# Side-chain replacements in a minibinder against a START-like domain protein

The target was a START-like domain-containing protein from Bacteroidota.

Target sequence: MDRKKFKVEFLFRASPKIVYSFLSTPDNLTRWFCDDCNLVDGQFSFDWEGNEEIAFLLESQEDSYLRLQWEDFPDEYLEYKMSRSEVTAETILEITAFCDEDEVEEEKDFWATQMESLRRAMGG

Starting binder sequence: SPIEELFQGLKARARALRAQEQAVLRTLAEFPGDGEIVEASRKRYRELILALKRTRRDIVLVWARRLQ

Predicted structure:
């Protein structure tokens, strides 16, 4: 099964600074993404009731950009890119990720669900 | 409850897949270089990590629904 890169975008009322903090700090990640989170020396651990995933922070630019490399999939990454809409002043969050080629729509639906959880955690 | 049983089943599946992954990694450590054992083990490793990734996604989805 071929692994495909895909992108999805979401809009948030929160500023890029707030969105970045909810994507990058363990205390905020546990409000929407996972049960428990640690970040030590550029290594994230995410836990869902005993199921753990490890990701390495490859690159970041405060309030703008994060790229994570999954431990189990070193050729793949999860990327968040944040910018302000010049028209609406909303934050545009672009997510780049990978999945099996026949699961792109299911994976986009997964991210839509996760982004609704993020939105609620940030207050709307 | 059905959703709790599903969640526990997914966690058990992830544990089983991880155990198989670790066994393959031990085999790869024993046979450095190239050969039929190494190539078969690399193929199986890739199949296992893809299956594990799919199972972990399902765990996250069910986890999120349990909290709603």
């Amino acid at each position: 099964m071929d692994r495909k890169k895909f992108k999805v975008e979401f809009l948030f009322r929160a500023s890029p600074k707030i969105v970045y903090s909810f994507l990058s700090t363990p205390d905020n990640l546990t409000r929407w993404f996972c049960d428990d989170c640690n970040l030590v020396d550029g290594q994230f651990s995410f836990d869902w009731e005993g199921n753990e995933e490890i990701a390495f922070l490859l690159e970041s630019q405060e309030d703008s950009y994060l790229r994570l490399q999954w431990e189990d999939f070193p050729d793949e990454y999860l990327e968040y890119k944040m910018s302000r809409s010049e028209v609406t002043a909303e934050t545009i969050l672009e997510i780049t990720a990978f999945c099996d080629e026949d699961e792109v729509e299911e994976e986009k639906d997964f991210w839509a669900t996760q982004m609704e959880s993020l939105r609620r955690a940030m207050g709307g | 409850s059905p959703i709790e049983e599903l969640f526990q089943g997914l966690k058990a599946r992830a544990r089983a897949l991880r155990a198989q992954e670790q066994a393959v990694l031990r085999t790869l450590a024993e046979f450095p270089g190239d050969g039929e054992i190494v190539e078969a083990s690399r193929k199986r490793y890739r199949e296992l990590i893809l299956a594990l990734k799919r199972t972990r996604r399902d765990i996250v989805l069910v986890w999120a629904r349990r909290l709603q």

All structures and binding effects here were computed, and confirming them would take experiments.

1. Lys53→Arg was predicted to strengthen binding greatly. On the binder's second helix, the lysine had rested against the target's Phe73 and similarly charged Arg3. Arginine formed salt bridges with target Glu53 and Asp72 and lay against Trp70 and Phe73, while binder Arg46 also reached Phe73. Its broad, flat guanidinium group probably suited this mixture of acids and aromatic rings. This variant became the reference.

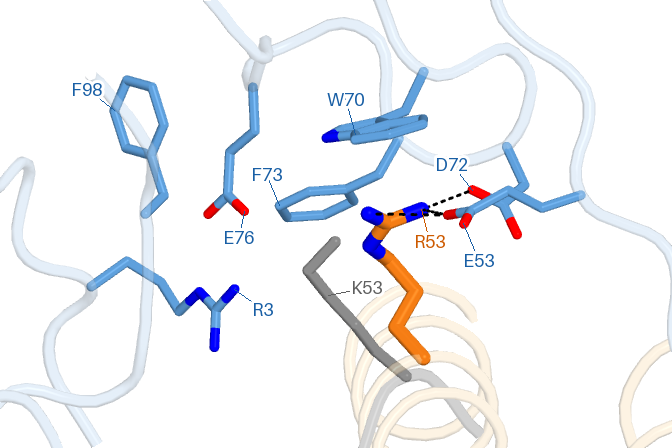
Lys53→Arg near target Arg3, Glu53, Trp70, Asp72 and Phe73, with the old side chain gray, the new one orange and target residues blue. Only one of the repeated predictions is pictured each time, with dashes for its possible hydrogen bonds; the text follows the consensus of the predictions, so the two can differ.

2. Gln68→Leu left predicted affinity essentially unchanged. The binder's last residue went from grazing target Arg120 to packing against it, but a contact made from a terminal loop may have been too mobile to matter. The reference kept glutamine.

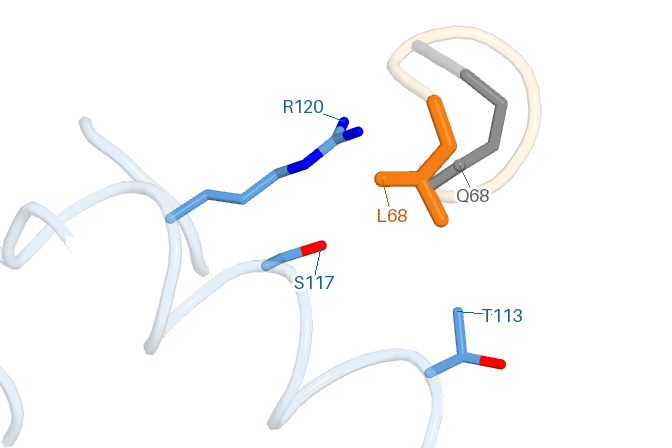
Gln68→Leu beside target Thr113, Ser117 and Arg120.

3. Arg56→Trp came out far behind in the prediction and was dropped. From the second helix, the arginine had formed salt bridges with target Glu53 and Asp72, which a neutral indole cannot do. Losing them was a plausible cause, although the variant could not be placed reliably enough to show what tryptophan did instead.

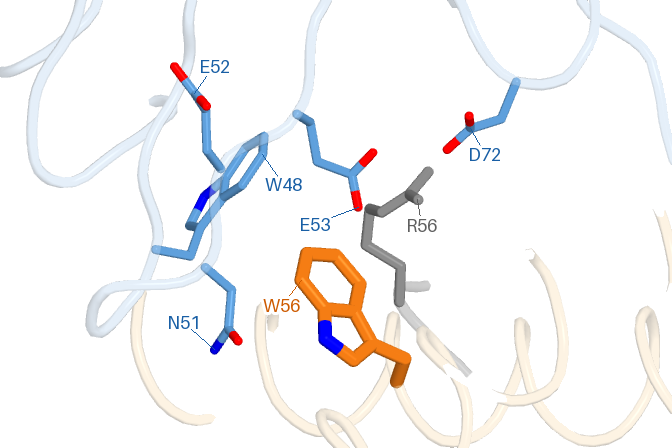
Arg56→Trp with target Trp48, Asn51, Glu53 and Asp72.

4. With Tyr45→Lys, predicted affinity increased sharply. The tyrosine, on the second helix, had made no lasting contact, whereas lysine lay against target Asp72 and formed a salt bridge with it. The binder also shifted: its Arg18 gained a salt bridge and a backbone hydrogen bond to target Glu49, its Phe7 left that residue, and its Arg53 lost the bridge to Asp72. The benefit may therefore have reflected both the new charge and the altered seating. Lys45 was carried forward.

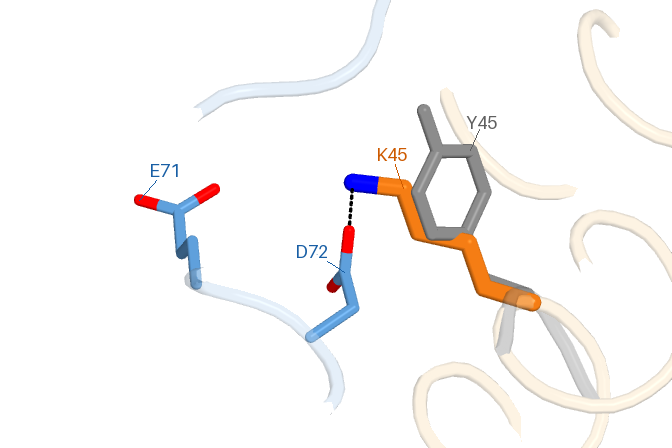
Tyr45→Lys near target Glu71 and Asp72, with the old binder superimposed on the new pose.

5. Glu21→Phe was expected to hurt binding badly, and the reference stood. This first-helix glutamate had been hydrogen-bonded to target Asn51, and the ring found no stable partner in its place. Binder Arg56 also lost its bonds to target Asn51 and Glu53, and binder Lys45 its packing on Asp72, suggesting that a wider polar network had been disturbed.

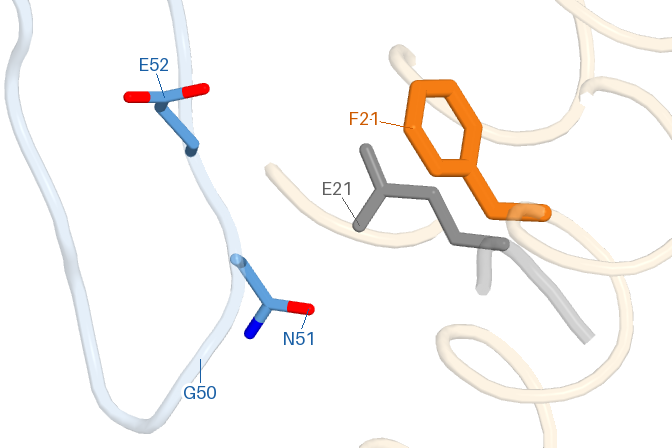
Glu21→Phe opposite target Gly50, Asn51 and Glu52.

6. Predicted affinity decreased with Leu61→Val. Leucine, late in the second helix, had leaned on target Asp109, while valine only brushed Asp109, Phe110 and Thr113. The shorter side chain apparently lacked the necessary reach, and its β-branching is also less favorable in a helix. Leucine stayed.

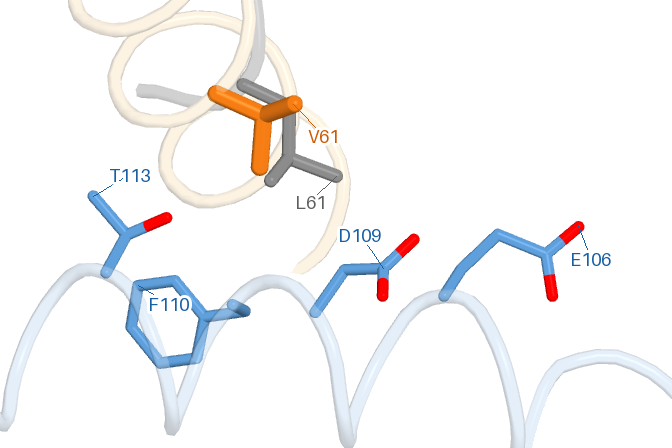
Leu61→Val beside target Asp109, Phe110 and Thr113.

7. Arg56→Phe was predicted to weaken binding severely and was set aside. Phenylalanine preserved the packing on target Trp48 and touched Glu53, but could reproduce neither arginine's salt bridge to Glu53 nor its hydrogen bond to Asn51. Binder Arg18 also lost its bridge to target Glu49. Aromatic packing seemed a poor substitute for these polar interactions.

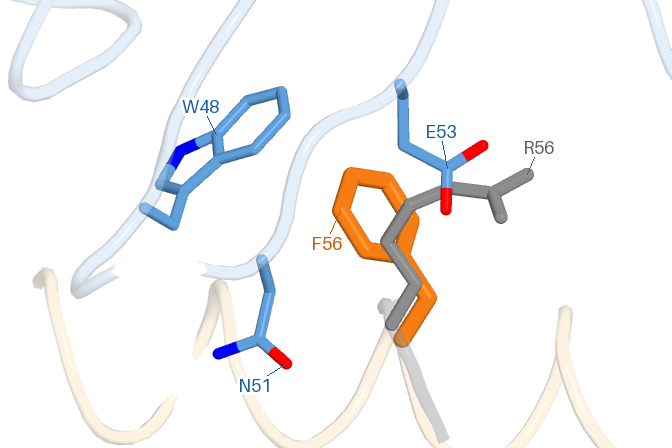
Arg56→Phe among target Trp48, Asn51 and Glu53, with the old binder overlaid on the new pose.

8. Ala14→Phe/Arg18→Asn/Glu21→Phe came out ahead in the prediction, and all three first-helix replacements entered the reference. Where alanine had made no consistent contact, Phe14 covered target Trp48, Glu49 and Asn51. Asn18 exchanged arginine's interactions with target Glu49 for hydrogen bonds to Asn51 and the Gly50 backbone. Phe21 merely skimmed the target, and binder positions 21 and 56 both lost hydrogen bonds to Asn51. New packing and short-range hydrogen bonding plausibly outweighed the losses, but no single replacement could be credited. Phe21, so costly alone, was tolerated in this combination.

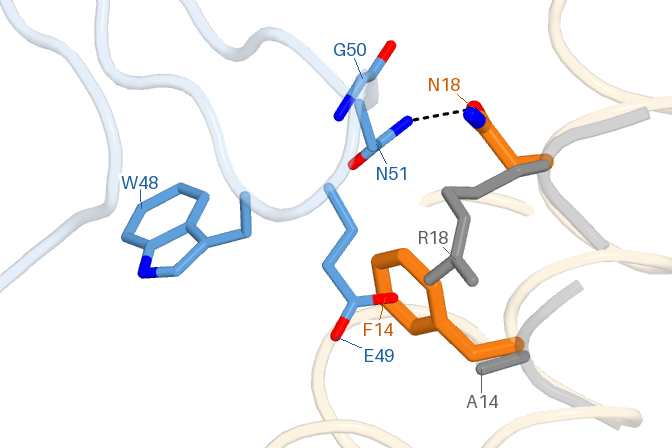
Ala14→Phe and Arg18→Asn along target Trp48, Glu49, Gly50 and Asn51.

9. Val60→Ala finished about level with the reference in the prediction and was not retained. On the second helix, valine had contacted target Phe110 and Thr113. Alanine kept only Phe110, and binder Leu52 parted from target Asn51, so neither lost contact appeared essential.

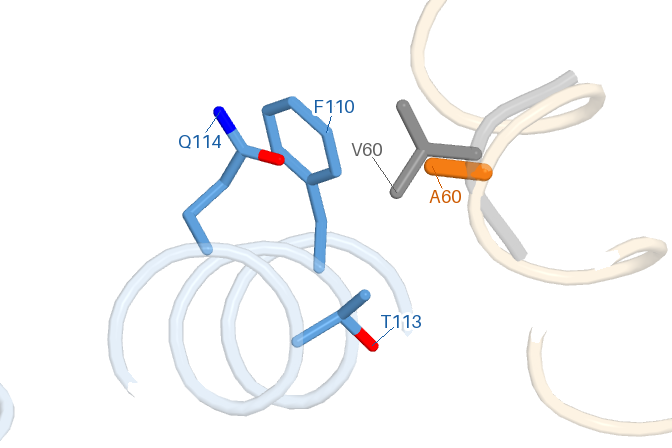
Val60→Ala facing target Phe110, Thr113 and Gln114.

10. Lys11→Met/Thr27→Ile/Arg42→Gln was expected neither to help nor to hurt. Met11 replaced a salt bridge to target Glu49 with packing on the same residue, position 27 remained out of contact, and the previously unengaged position 42 just reached target Asp72. The effects may have been small or may have cancelled. None of these replacements was kept.

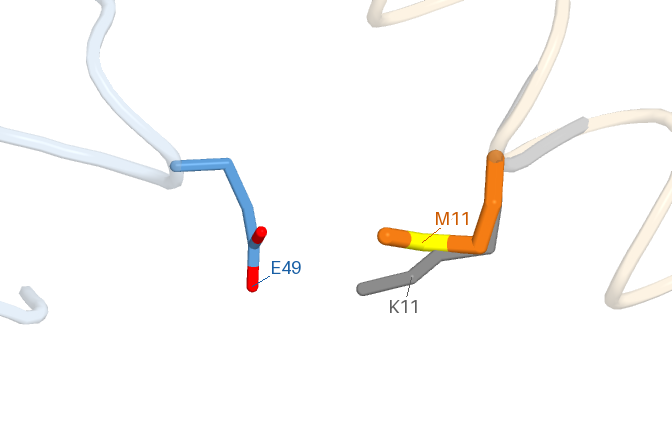
Lys11→Met next to target Glu49.

11. Leu50→Trp made no appreciable difference to predicted affinity. Leucine already lay against target Phe73 from the second helix, and tryptophan added contact with target Arg3. Although an indole can pair favorably with arginine, the extra surface seemed to offer little here, and leucine remained.

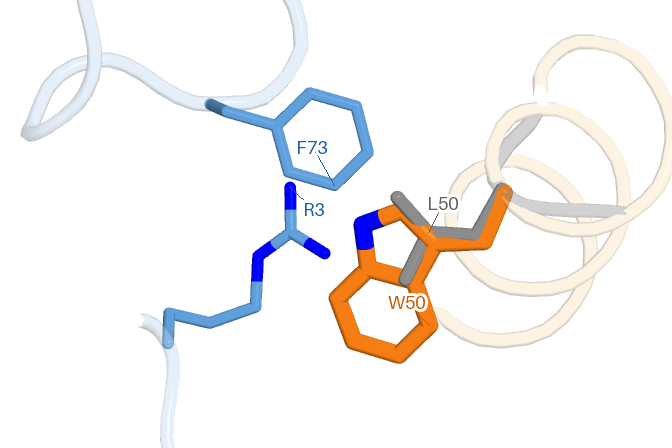
Leu50→Trp near target Arg3 and Phe73.

12. Phe14→Trp/Arg53→Trp/Leu61→Asn fell behind in the prediction and was discarded. Trp14 touched the same target residues as phenylalanine. Trp53 lay against target Trp70 and Phe73, but offered Glu53 a hydrogen bond in place of a salt bridge. Asn61 traded packing on target Asp109 for hydrogen bonds to the backbone of Glu106 and Phe110. The lost charge at 53 and the lost leucine at 61 were both reasonable suspects, though this variant could not separate the three effects.

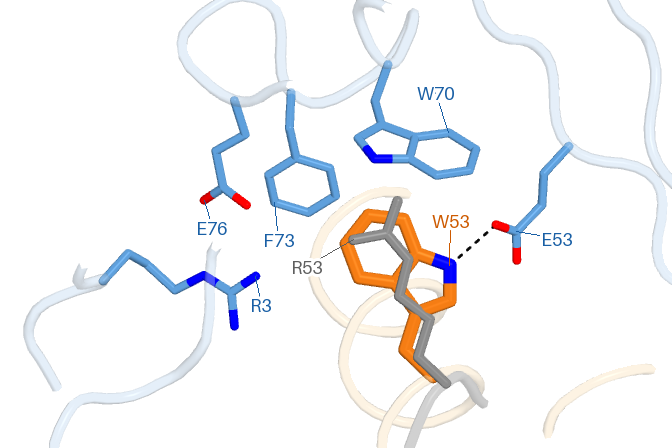
Arg53→Trp among target Arg3, Glu53, Trp70 and Phe73.

13. Arg56→Trp, made on the current reference, left predicted affinity about where it was. By now arginine's only steady contact was packing on target Trp48, which tryptophan maintained while also reaching Glu49 and Phe110. This probably explained the contrast with variants 3 and 7, in which an aromatic ring had displaced an arginine engaged in salt bridging. The reference retained Arg56.

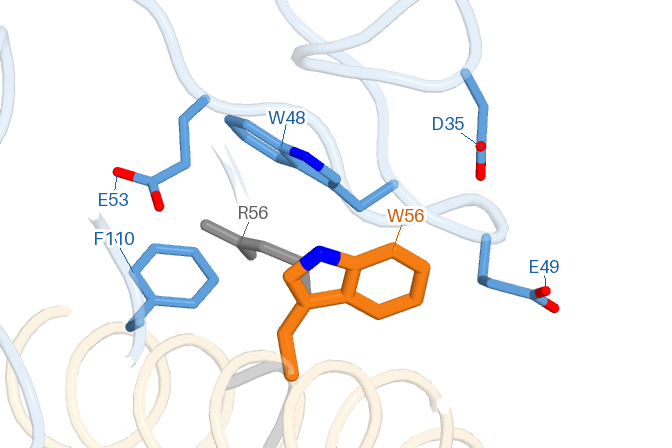
Arg56→Trp with target Trp48, Glu49 and Phe110.

14. Phe21→Lys was predicted to have little effect on binding and was not adopted. The ring had hardly met target Asn51 and Glu52, whereas lysine hydrogen-bonded to Asn51 and the Glu52 backbone. Binder Asn18, however, lost its own bond to Asn51, perhaps offsetting the gain.

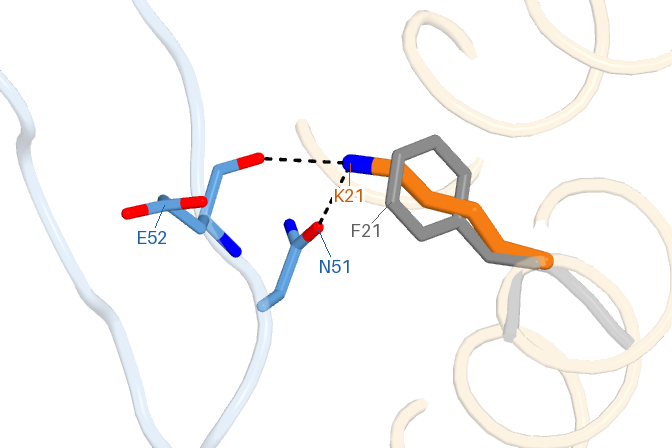
Phe21→Lys beside target Asn51 and Glu52.

15. Predicted affinity held steady with Arg57→Met. This second-helix position lost its salt bridges to target Glu103 and Glu107 but still lay along Glu106, Glu107 and Phe110. Binder Leu61 gained packing on target Glu106 and Phe110, while binder Asp58 came near the similarly charged Glu106. Arginine may have contributed mostly through its long aliphatic stem, or the added packing may have compensated. The reference was unchanged.

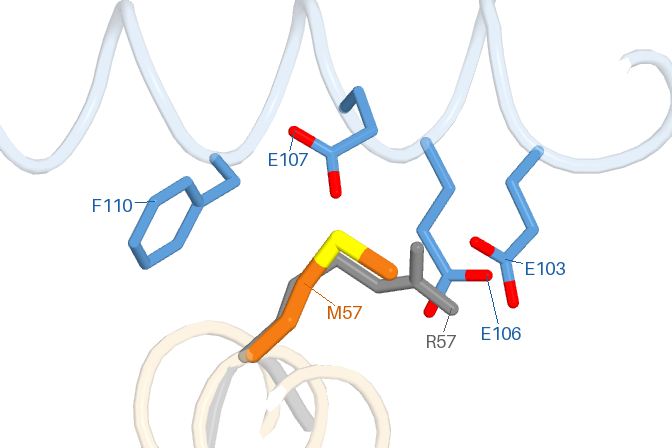
Arg57→Met against target Glu103, Glu106, Glu107 and Phe110.

16. Arg42→Glu/Arg44→Leu/Val60→Ala roughly matched the reference in the prediction and was not taken forward. Neither arginine had held a stable contact. Glu42 approached target Asp72, a potentially repulsive pairing, while Leu44 stayed clear of the target. Ala60 again kept target Phe110 and lost Thr113, consistent with its neutral result alone.

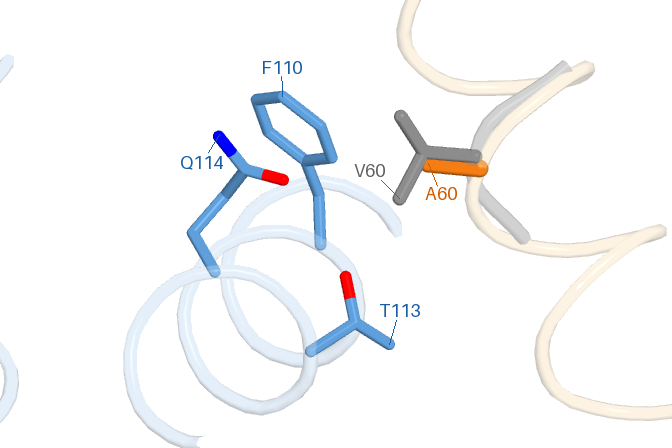
Val60→Ala with target Phe110, Thr113 and Gln114.

The best design overall was variant 8, which carried Ala14→Phe/Arg18→Asn/Glu21→Phe/Tyr45→Lys/Lys53→Arg. It came out far ahead of the starting binder in the prediction, with a confidently modelled interface.

Final binder sequence: SPIEELFQGLKARFRALNAQFQAVLRTLAEFPGDGEIVEASRKRKRELILALRRTRRDIVLVWARRLQ

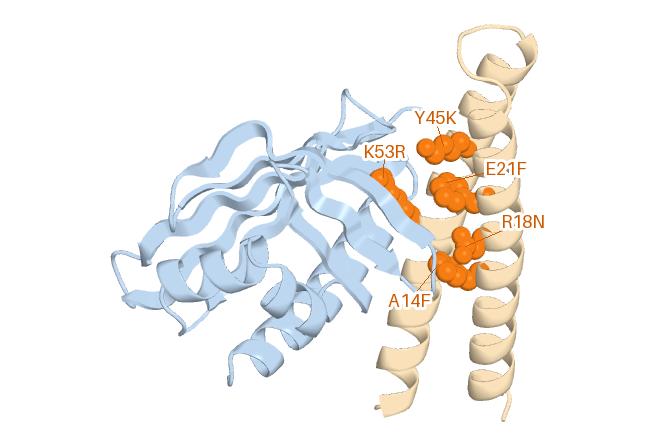
The final complex, with the target pale blue, the binder pale orange and side chains that differ from the start as orange spheres.

For this target, the predictions chiefly favored positive side chains on the binder's second helix: arginine at 53, against target Glu53 and Trp70, and lysine at 45, paired with target Asp72. On the first helix they favored a combination that placed an aromatic ring at 14 and a short hydrogen-bonding residue at 18 along the target stretch from Trp48 to Asn51. Binder Arg46, Ile49 and Leu50 surrounded target Phe73, and binder Arg54 bridged to target Asp100 and Glu103, although of these only position 50 was varied. Facing the target helix, leucine was preferred to valine at 61, while 57 accepted arginine or methionine and 60 accepted valine or alanine.

The predictions argued against shortening binder Leu61, introducing Phe21 alone where glutamate supported the polar network, or putting an aromatic residue at 56 while its arginine held a salt bridge. Extra hydrophobic contact at binder positions 50 and 68 brought no expected benefit.